Researcher: The target is a septal ring lytic transglycosylase RlpA family protein from Azospirillaceae: MRTILAVFAVLFATFQPSVAQESQSGTVQQQGEASYFRGGQDGNTKTATGEGVDPNGNTAASRDLPLGTEATVTNKETGQSTDVRINDRGPSRDDRVIDLSKKAAEDIGMEKTGTAPVTVEADPAKQKDPRTREALEQLGEKR

The starting antibody Fv, with heavy (H:) and light (L:) chains each numbered sequentially, is: VH: QVQLQESGPGLVAPSQSLSITCTVSGFSLTDYSVNWVRQPPGKGLEWLGMISDDGDTSYNSALKSRLSISKDNSKSQVFLKMNSLHTDDTARYYCARSRLGFFGYWGQGTTVTVSS VL: DIVLTQSPASLSASVGETVTITCRASGNLRGRLAWYQQKQGKSPQLLVYYANVLADGVPSRFSGSGSGTQYSLKINSLQPDDFGSYYCQHKYDDIFTFGGGTKLEIK

This is the structural model for those sequences.
């Protein structure tokens, strides 16, 4: 015989990680793991923007940042940073926030480790495309 | 709103099995991992295991032979089973959602007492 | 196997004091460390993740620091609501590990 069925009173913690938003200056910031792609796919594979997959480009995949976003990725272990343009979607793993080109991974010193803890920052004011800026502003406001 | 709620038996005899259900709302089990954590009275937190968004499991190596975690995505439920209970398994049992490798949302927990 | 050793195991302090709790790891965590607060009779709550990032809604008097095998949680200007237990936690390869905890008591 089961002794107790507790009626659960809902208690929401005030302490929550924020993945898509941290902004005191309007900058969208994400914390998480980076991985990188090395190529090895069919040369006919296209990114979400319609570009060919290029491991030597300054590009990355993101689940949440608007396509076309220019973002800075900082490796928290090395302190090195690089700028990337978001041209694809992913990665699928729930602990990862960005999948870098091989070149971008090399720029921040993570190619030997395969992954690294990173901060990803995207400032709406620094976007060249007004539509990308507006989409990034809307992403920041939903938080 | 994200919520997790544990439901368990309260009192269980030694050598029996424990079954606890975590019912979630405000998110899909196909998007997030759920973890089980226990805390014996007056003691620290001990991670038991996880079921990932795609259904893969991992377990605390010291307890793995006695643990089973499963889920039903359509019912928004995660299940913990622990066999061959000892009095040392007396604890408050929590389920917690993880993303990015950290536990941002916790249930209230349910107390399980293992006693004759 | 990563082992997390917290110190001190317990600590008495007065309101308004500044305290530091440490978490030492048996291997390099690469900054993948979180801190939780648990008040008596309540569920744990996330304070800090990735060593030094405050969770939403956490007061700025909390701060995390450290790298490699040594990590700290600092609480400036203790408030009555800060007394309770504190845990560090690490994830590696889908295995999660907690430290043994630090109980912070009012002096």
């Amino acid at each position: 015989m089961r002794t107790i069925l507790a009626v659960f009173a809902v208690l929401f913690a005030t302490f929550q990680p924020s993945v898509a938003q941290e902004s005191q200056s309007g900058t969208v910031q994400q914390q998480g793991e980076a991985s990188y792609f090395r190529g090895g796919q069919d040369g006919n594979t296209k990114t979400a923007t319609g570009e060919g997959v290029d491991p030597n480009g300054n590009t990355a995949a993101s689940r949440d940042l608007p396509l076309g976003t220019e973002a800075t990725v900082t490796n928290k272990e090395t302190g090195q940073s690089t700028d990337v343009r978001i041209n694809d979607r992913g990665p699928s793993r729930d602990d990862r926030v960005i999948d870098l080109s091989k070149k971008a991974a090399e720029d921040i010193g993570m190619e030997k480790t395969g992954t690294a803890p990173v901060t990803v920052e995207a400032d709406p004011a620094k976007q060249k495309d007004p539509r990308t800026r507006e989409a990034l502003e809307q992403l920041g406001e939903k938080r | 709103q994200v919520q997790l709620q544990e439901s368990g038996p309260g009192l269980v005899a030694p050598s029996q099995s424990l079954s606890i259900t975590c019912t979630v709302s405000g998110f899909s089990l196909t998007d997030y991992s759920v973890n089980w954590v226990r805390q014996p009275p007056g003691k620290g937190l001990e991670w038991l295991g996880m079921i990932s968004d795609d259904g893969d499991t991992s377990y605390n190596s010291a307890l793995k032979s006695r643990l089973s975690i499963s889920k039903d995505n359509s019912k928004s439920q995660v299940f913990l089973k622990m066999n061959s209970l000892h009095t040392d398994d007396t604890a408050r049992y929590y389920c917690a959602r993880s993303r990015l490798g950290f536990f941002g949302y916790w249930g209230q927990g349910t107390t399980v007492t293992v006693s004759s | 196997d990563i082992v997390l050793t917290q110190s001190p195991a317990s600590l008495s302090a007065s309101v308004g004091e500044t305290v530091t709790i440490t978490c030492r790891a048996s291997g390099n965590l690469r900054g993948r460390l979180a801190w939780y607060q648990q008040k008596q009779g309540k569920s744990p709550q996330l304070l800090v993740y990735y060593a030094n990032v405050l969770a939403d809604g956490v007061p700025s008097r909390f701060s995390g620091s450290g790298s490699g095998t040594q990590y700290s949680l600092k609480i400036n200007s203790l408030q009555p609501d800060d007394f309770g237990s504190y845990y560090c936690q690490h994830k590696y390869d889908d295995i999660f590990t907690f430290g043994g905890g630090t109980k912070l008591e009012i002096k």

Modeller: Every structure and binding change here is a computed prediction, not a measurement.

Researcher: Would L:Y50R make a stronger or a weaker candidate?

Modeller: Far weaker, the predictions suggest. In CDR-L2, L:Y50 lies against the target's Q31, G32, E33 and P117 and hydrogen bonds to E33. Arginine might pair with E33, yet it yields no reliable binding pose. The flat ring probably matters for covering these strands.

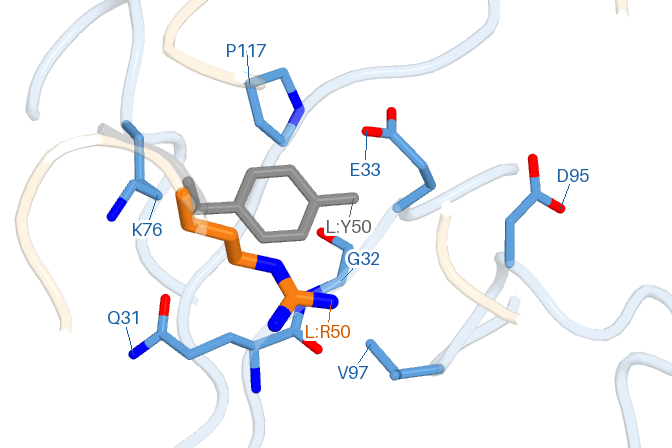
L:Y50R near the target's Q31, G32, E33 and P117, with the old side chain gray, the new one orange and target residues blue. In every panel, a dashed line is a polar contact in that particular model; the text goes by what most predictions agree on, which may be fewer bonds.

Researcher: What's the verdict on L:D56E?

Modeller: Neutral, with predicted binding about unchanged. This CDR-L2 aspartate only grazes the target from T14 to S18, and glutamate finds no lasting partner. The starting design remains the template.

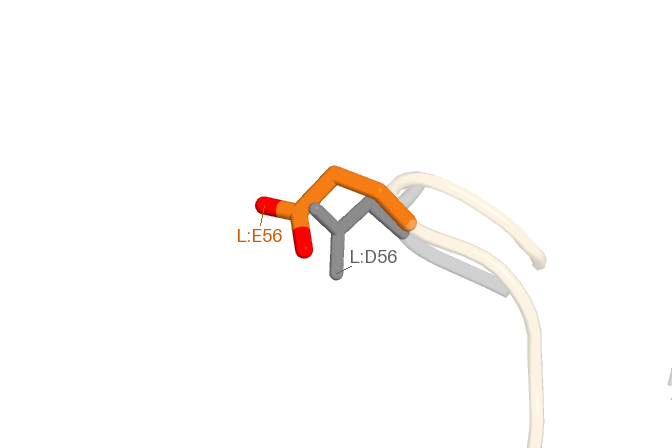
L:D56E, with no target residue near enough to draw.

Researcher: Claim: H:D53N binds better than the template. Agree or disagree?

Modeller: Agree, it is predicted to bind better. The CDR-H2 aspartate has no stable contact, whereas asparagine hydrogen bonds to the backbone of the target's S92 and rests against D94. Removing a negative charge beside D94 plausibly helps. The pose also shifts: H:R99 gains a salt bridge to the target's D64, while L:L46 and L:Y49 leave its P17, so the benefit may not be purely local. This becomes the template.

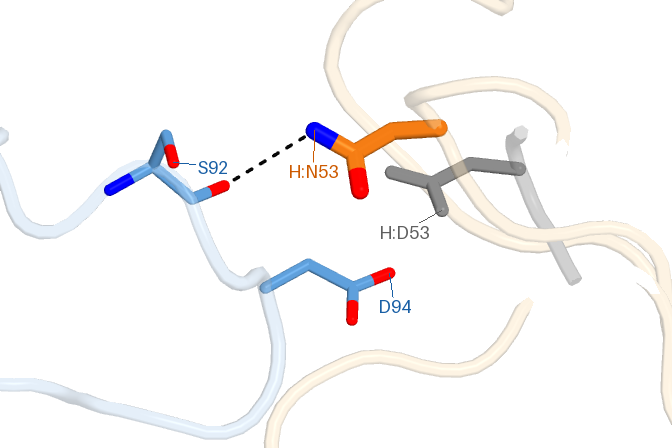
H:D53N with the target's S92 and D94.

Researcher: Does L:G31M enhance binding?

Modeller: No, computed binding is essentially unaltered. Methionine in CDR-L1 reaches the target's E77, where glycine makes no consistent contact. But the pose moves, gaining contacts with the target's K76 and losing the backbone hydrogen bond from H:L100 to its D94. These may cancel, and glycine stays.

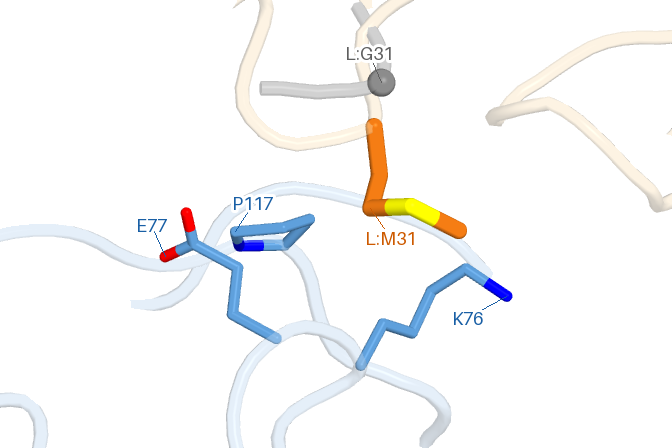
L:G31M with the target's K76, E77 and P117.

Researcher: If I introduce L:R30E, does binding go down?

Modeller: Yes, predicted binding drops sharply. This CDR-L1 arginine forms a salt bridge with the target's E77, leans on T113 and hydrogen bonds to the T115 backbone. With glutamate, no convincing complex emerges, probably because attraction to E77 turns into repulsion.

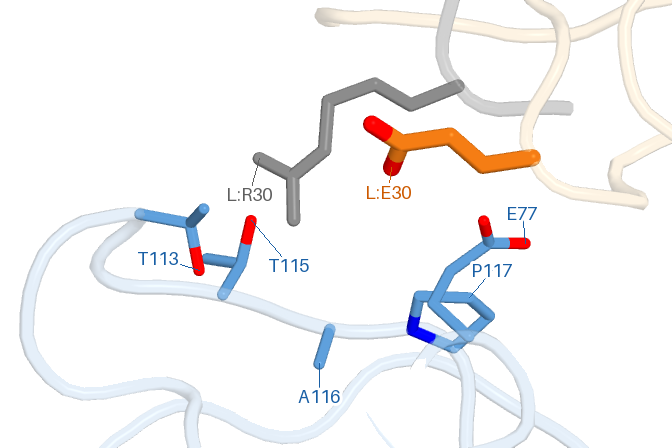
L:R30E with the target's E77, T113 and T115.

Researcher: After L:N52Y, is binding to the target going down?

Modeller: Yes, it is expected to fall. The CDR-L2 asparagine just brushes the target's K76, and tyrosine settles on nothing. Some heavy-chain contacts with the target's R63 and R96 also disappear. The ring may be too bulky, though the contacts give no clear cause. Asparagine stays.

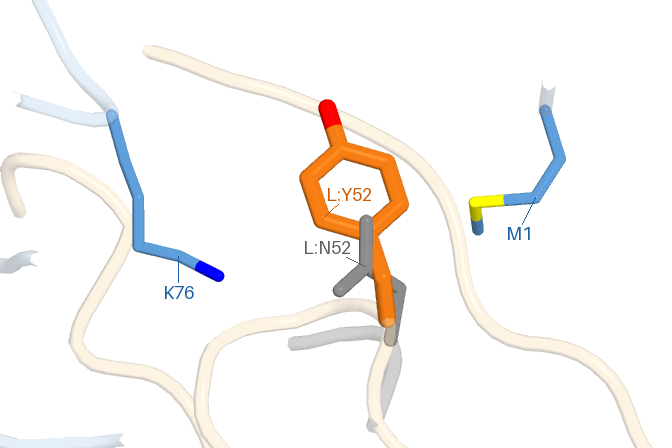
L:N52Y with the target's K76 and M1.

Researcher: Would H:L100T be stronger or weaker?

Modeller: Far stronger, by prediction. In CDR-H3, leucine packs against the target's D95, R96 and V97, with a backbone hydrogen bond to D94. Threonine instead sits against Q31 and G32, and L:N52 gains a hydrogen bond to the target's K76. A smaller, more polar side chain may seat more easily on this largely polar surface. The template now carries H:D53N+H:L100T.

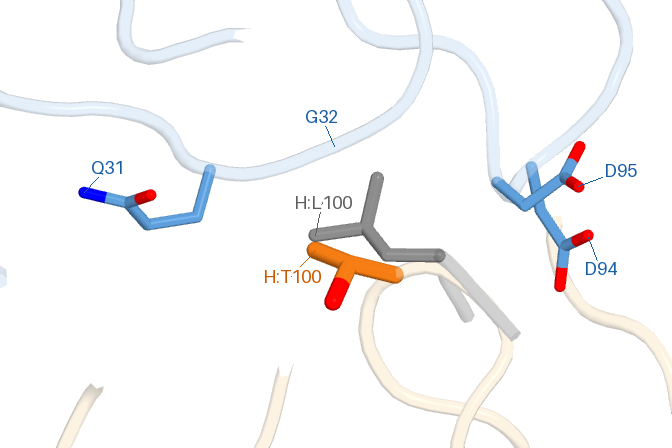
H:L100T with the target's Q31, G32, D94 and D95.

Researcher: What's the verdict on L:R32G?

Modeller: Very unfavourable, with much weaker predicted binding. This CDR-L1 arginine makes a salt bridge with the target's E33 and a hydrogen bond to T115. Glycine can supply neither and may loosen the loop, which would explain why no dependable pose is found.

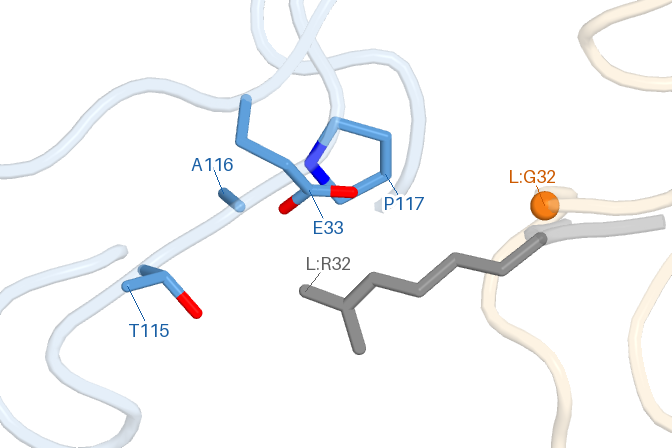
L:R32G with the target's E33 and T115.

Researcher: Claim: H:S33H improves on the template. Agree?

Modeller: Disagree; it is modelled to bind far worse. In CDR-H1, serine holds the target's D94 through both side-chain and backbone hydrogen bonds. Histidine leaves the pose uncertain. It can hydrogen bond too, but its ring is probably too large for such a close approach.

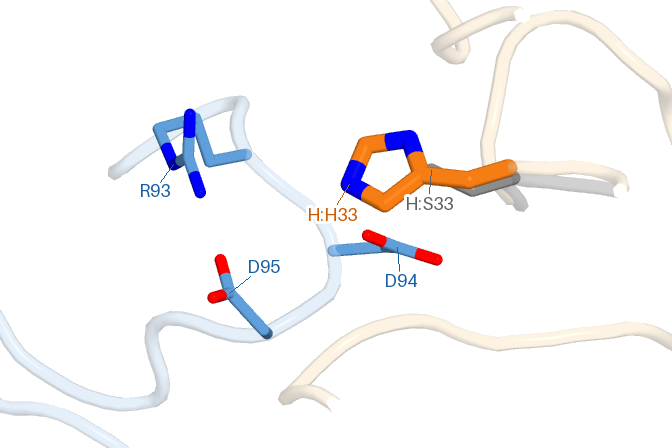
H:S33H with the target's R93, D94 and D95.

Researcher: Does H:G101F enhance binding?

Modeller: No, it greatly reduces predicted binding. This CDR-H3 glycine hardly touches the target's D95, yet phenylalanine gives no credible pose. There may be no room for a ring, or the loop may need glycine's backbone freedom. Sparse contact does not make a position safe to change.

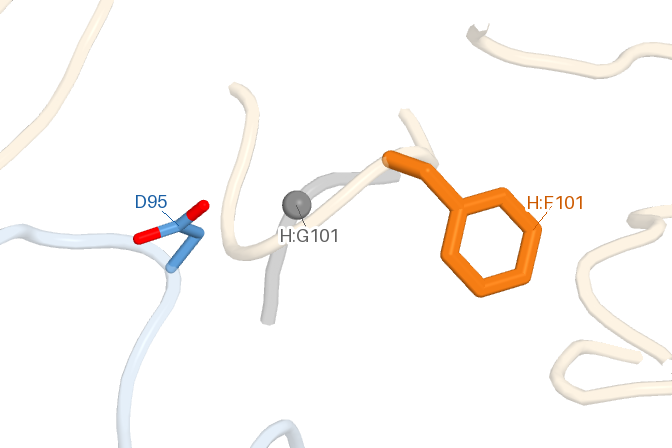
H:G101F with the target's D95.

Researcher: If I introduce L:V53N, does binding go down?

Modeller: Yes, computed binding drops. The CDR-L2 valine rests on the target's Q31. Asparagine keeps that contact and adds a hydrogen bond, but H:T100 loses its own packing against Q31. The new bond may not repay that loss and the cost of shedding water, so valine stays.

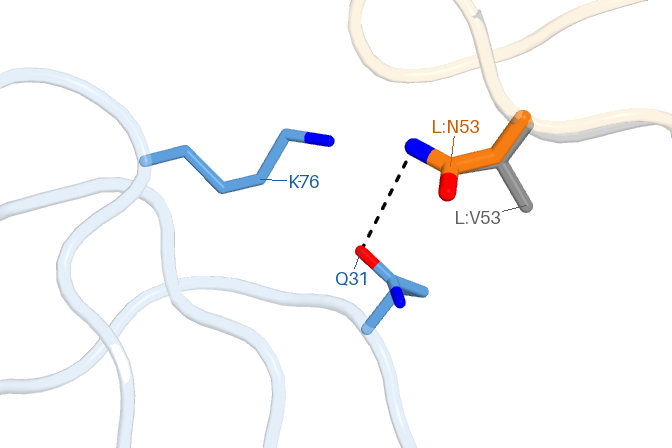
L:V53N with the target's Q31 and K76.

Researcher: With L:Y50R on the current template, does binding fall?

Modeller: Yes, predicted binding again falls steeply. Tyrosine still covers the target's Q31, G32, E33 and P117, and arginine again produces no trustworthy pose. The heavy-chain improvements do not rescue it.

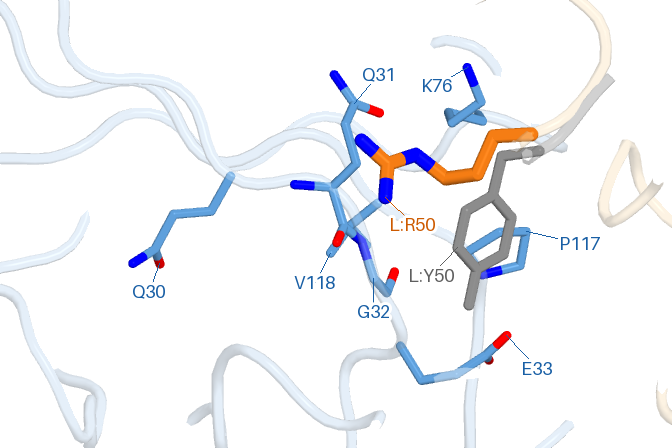
L:Y50R with the target's Q31, G32, E33 and P117.

Researcher: Would L:Y50K be stronger or weaker?

Modeller: Far weaker in the predictions. Lysine likewise gives no settled pose in place of tyrosine's packing and its hydrogen bond to the target's E33. Both flexible, positive replacements fare badly, suggesting that charge cannot stand in for the ring. Repulsion from the target's nearby K76 could contribute.

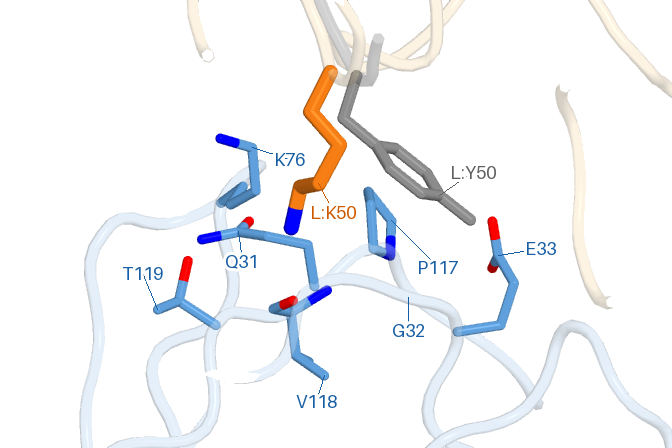
L:Y50K with the target's Q31, E33, K76 and P117.

Researcher: What's the verdict on H:D54E?

Modeller: Favourable: predicted binding improves. The CDR-H2 aspartate has no regular partner, while glutamate hydrogen bonds to the target's S92. The charge is the same, so the extra reach is the likely reason. L:K91 loses some packing on the target's D95 but keeps their salt bridge. This substitution is carried forward.

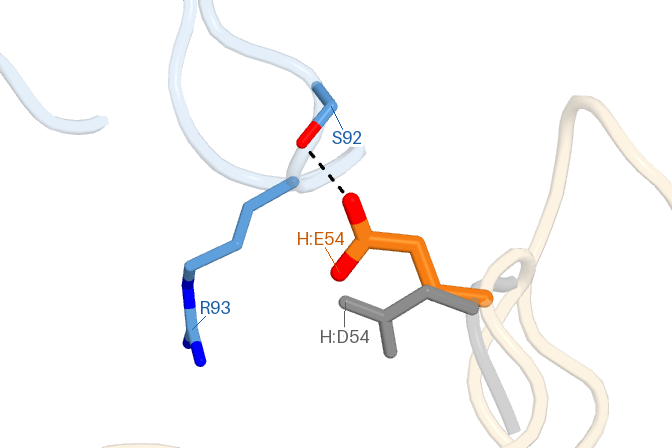
H:D54E with the target's S92 and R93.

Researcher: Which candidate is best overall?

Modeller: H:D53N+H:D54E+H:L100T, which has a confidently modelled interface and is predicted to bind far better than the start: VH: QVQLQESGPGLVAPSQSLSITCTVSGFSLTDYSVNWVRQPPGKGLEWLGMISNEGDTSYNSALKSRLSISKDNSKSQVFLKMNSLHTDDTARYYCARSRTGFFGYWGQGTTVTVSS VL: DIVLTQSPASLSASVGETVTITCRASGNLRGRLAWYQQKQGKSPQLLVYYANVLADGVPSRFSGSGSGTQYSLKINSLQPDDFGSYYCQHKYDDIFTFGGGTKLEIK

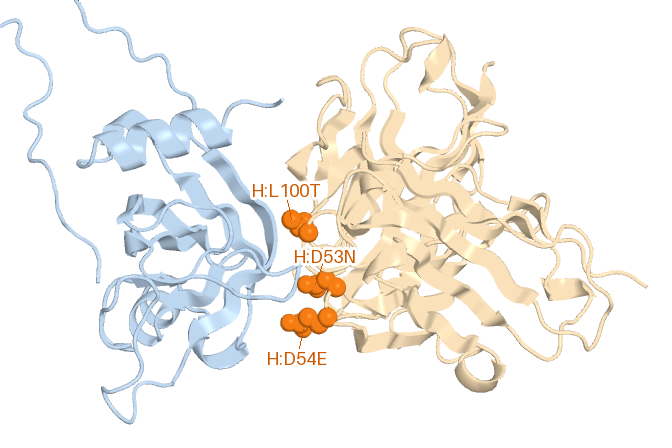
The final complex, with the target pale blue, the binder pale orange and the substituted side chains as orange spheres.

Researcher: What does this target want from a binder?

Modeller: The predictions favor arginines at L:30 and L:32 to meet the target's E77 and E33. Its strand surface at Q31, G32, E33 and P117 suits tyrosine at L:50, with compact L:V53 and H:T100 against Q31. Small, neutral L:N52 serves its K76.

Along the target's loop from S92 to D95, they favor well-placed polar groups: H:S33 and H:S98 for D94, and H:N53 and the longer H:E54 for S92. Salt bridges from L:K91 to the target's E33 and D95, and from L:D94 to its R93, complete this region, though those two binder positions and H:98 are untested.

They disfavor reversing or removing the CDR-L1 positive charges, trading L:Y50 for a basic residue, putting asparagine at L:53, and placing rings at H:33, H:101 or L:52. An added contact seems to pay only when the rest of the interface still fits.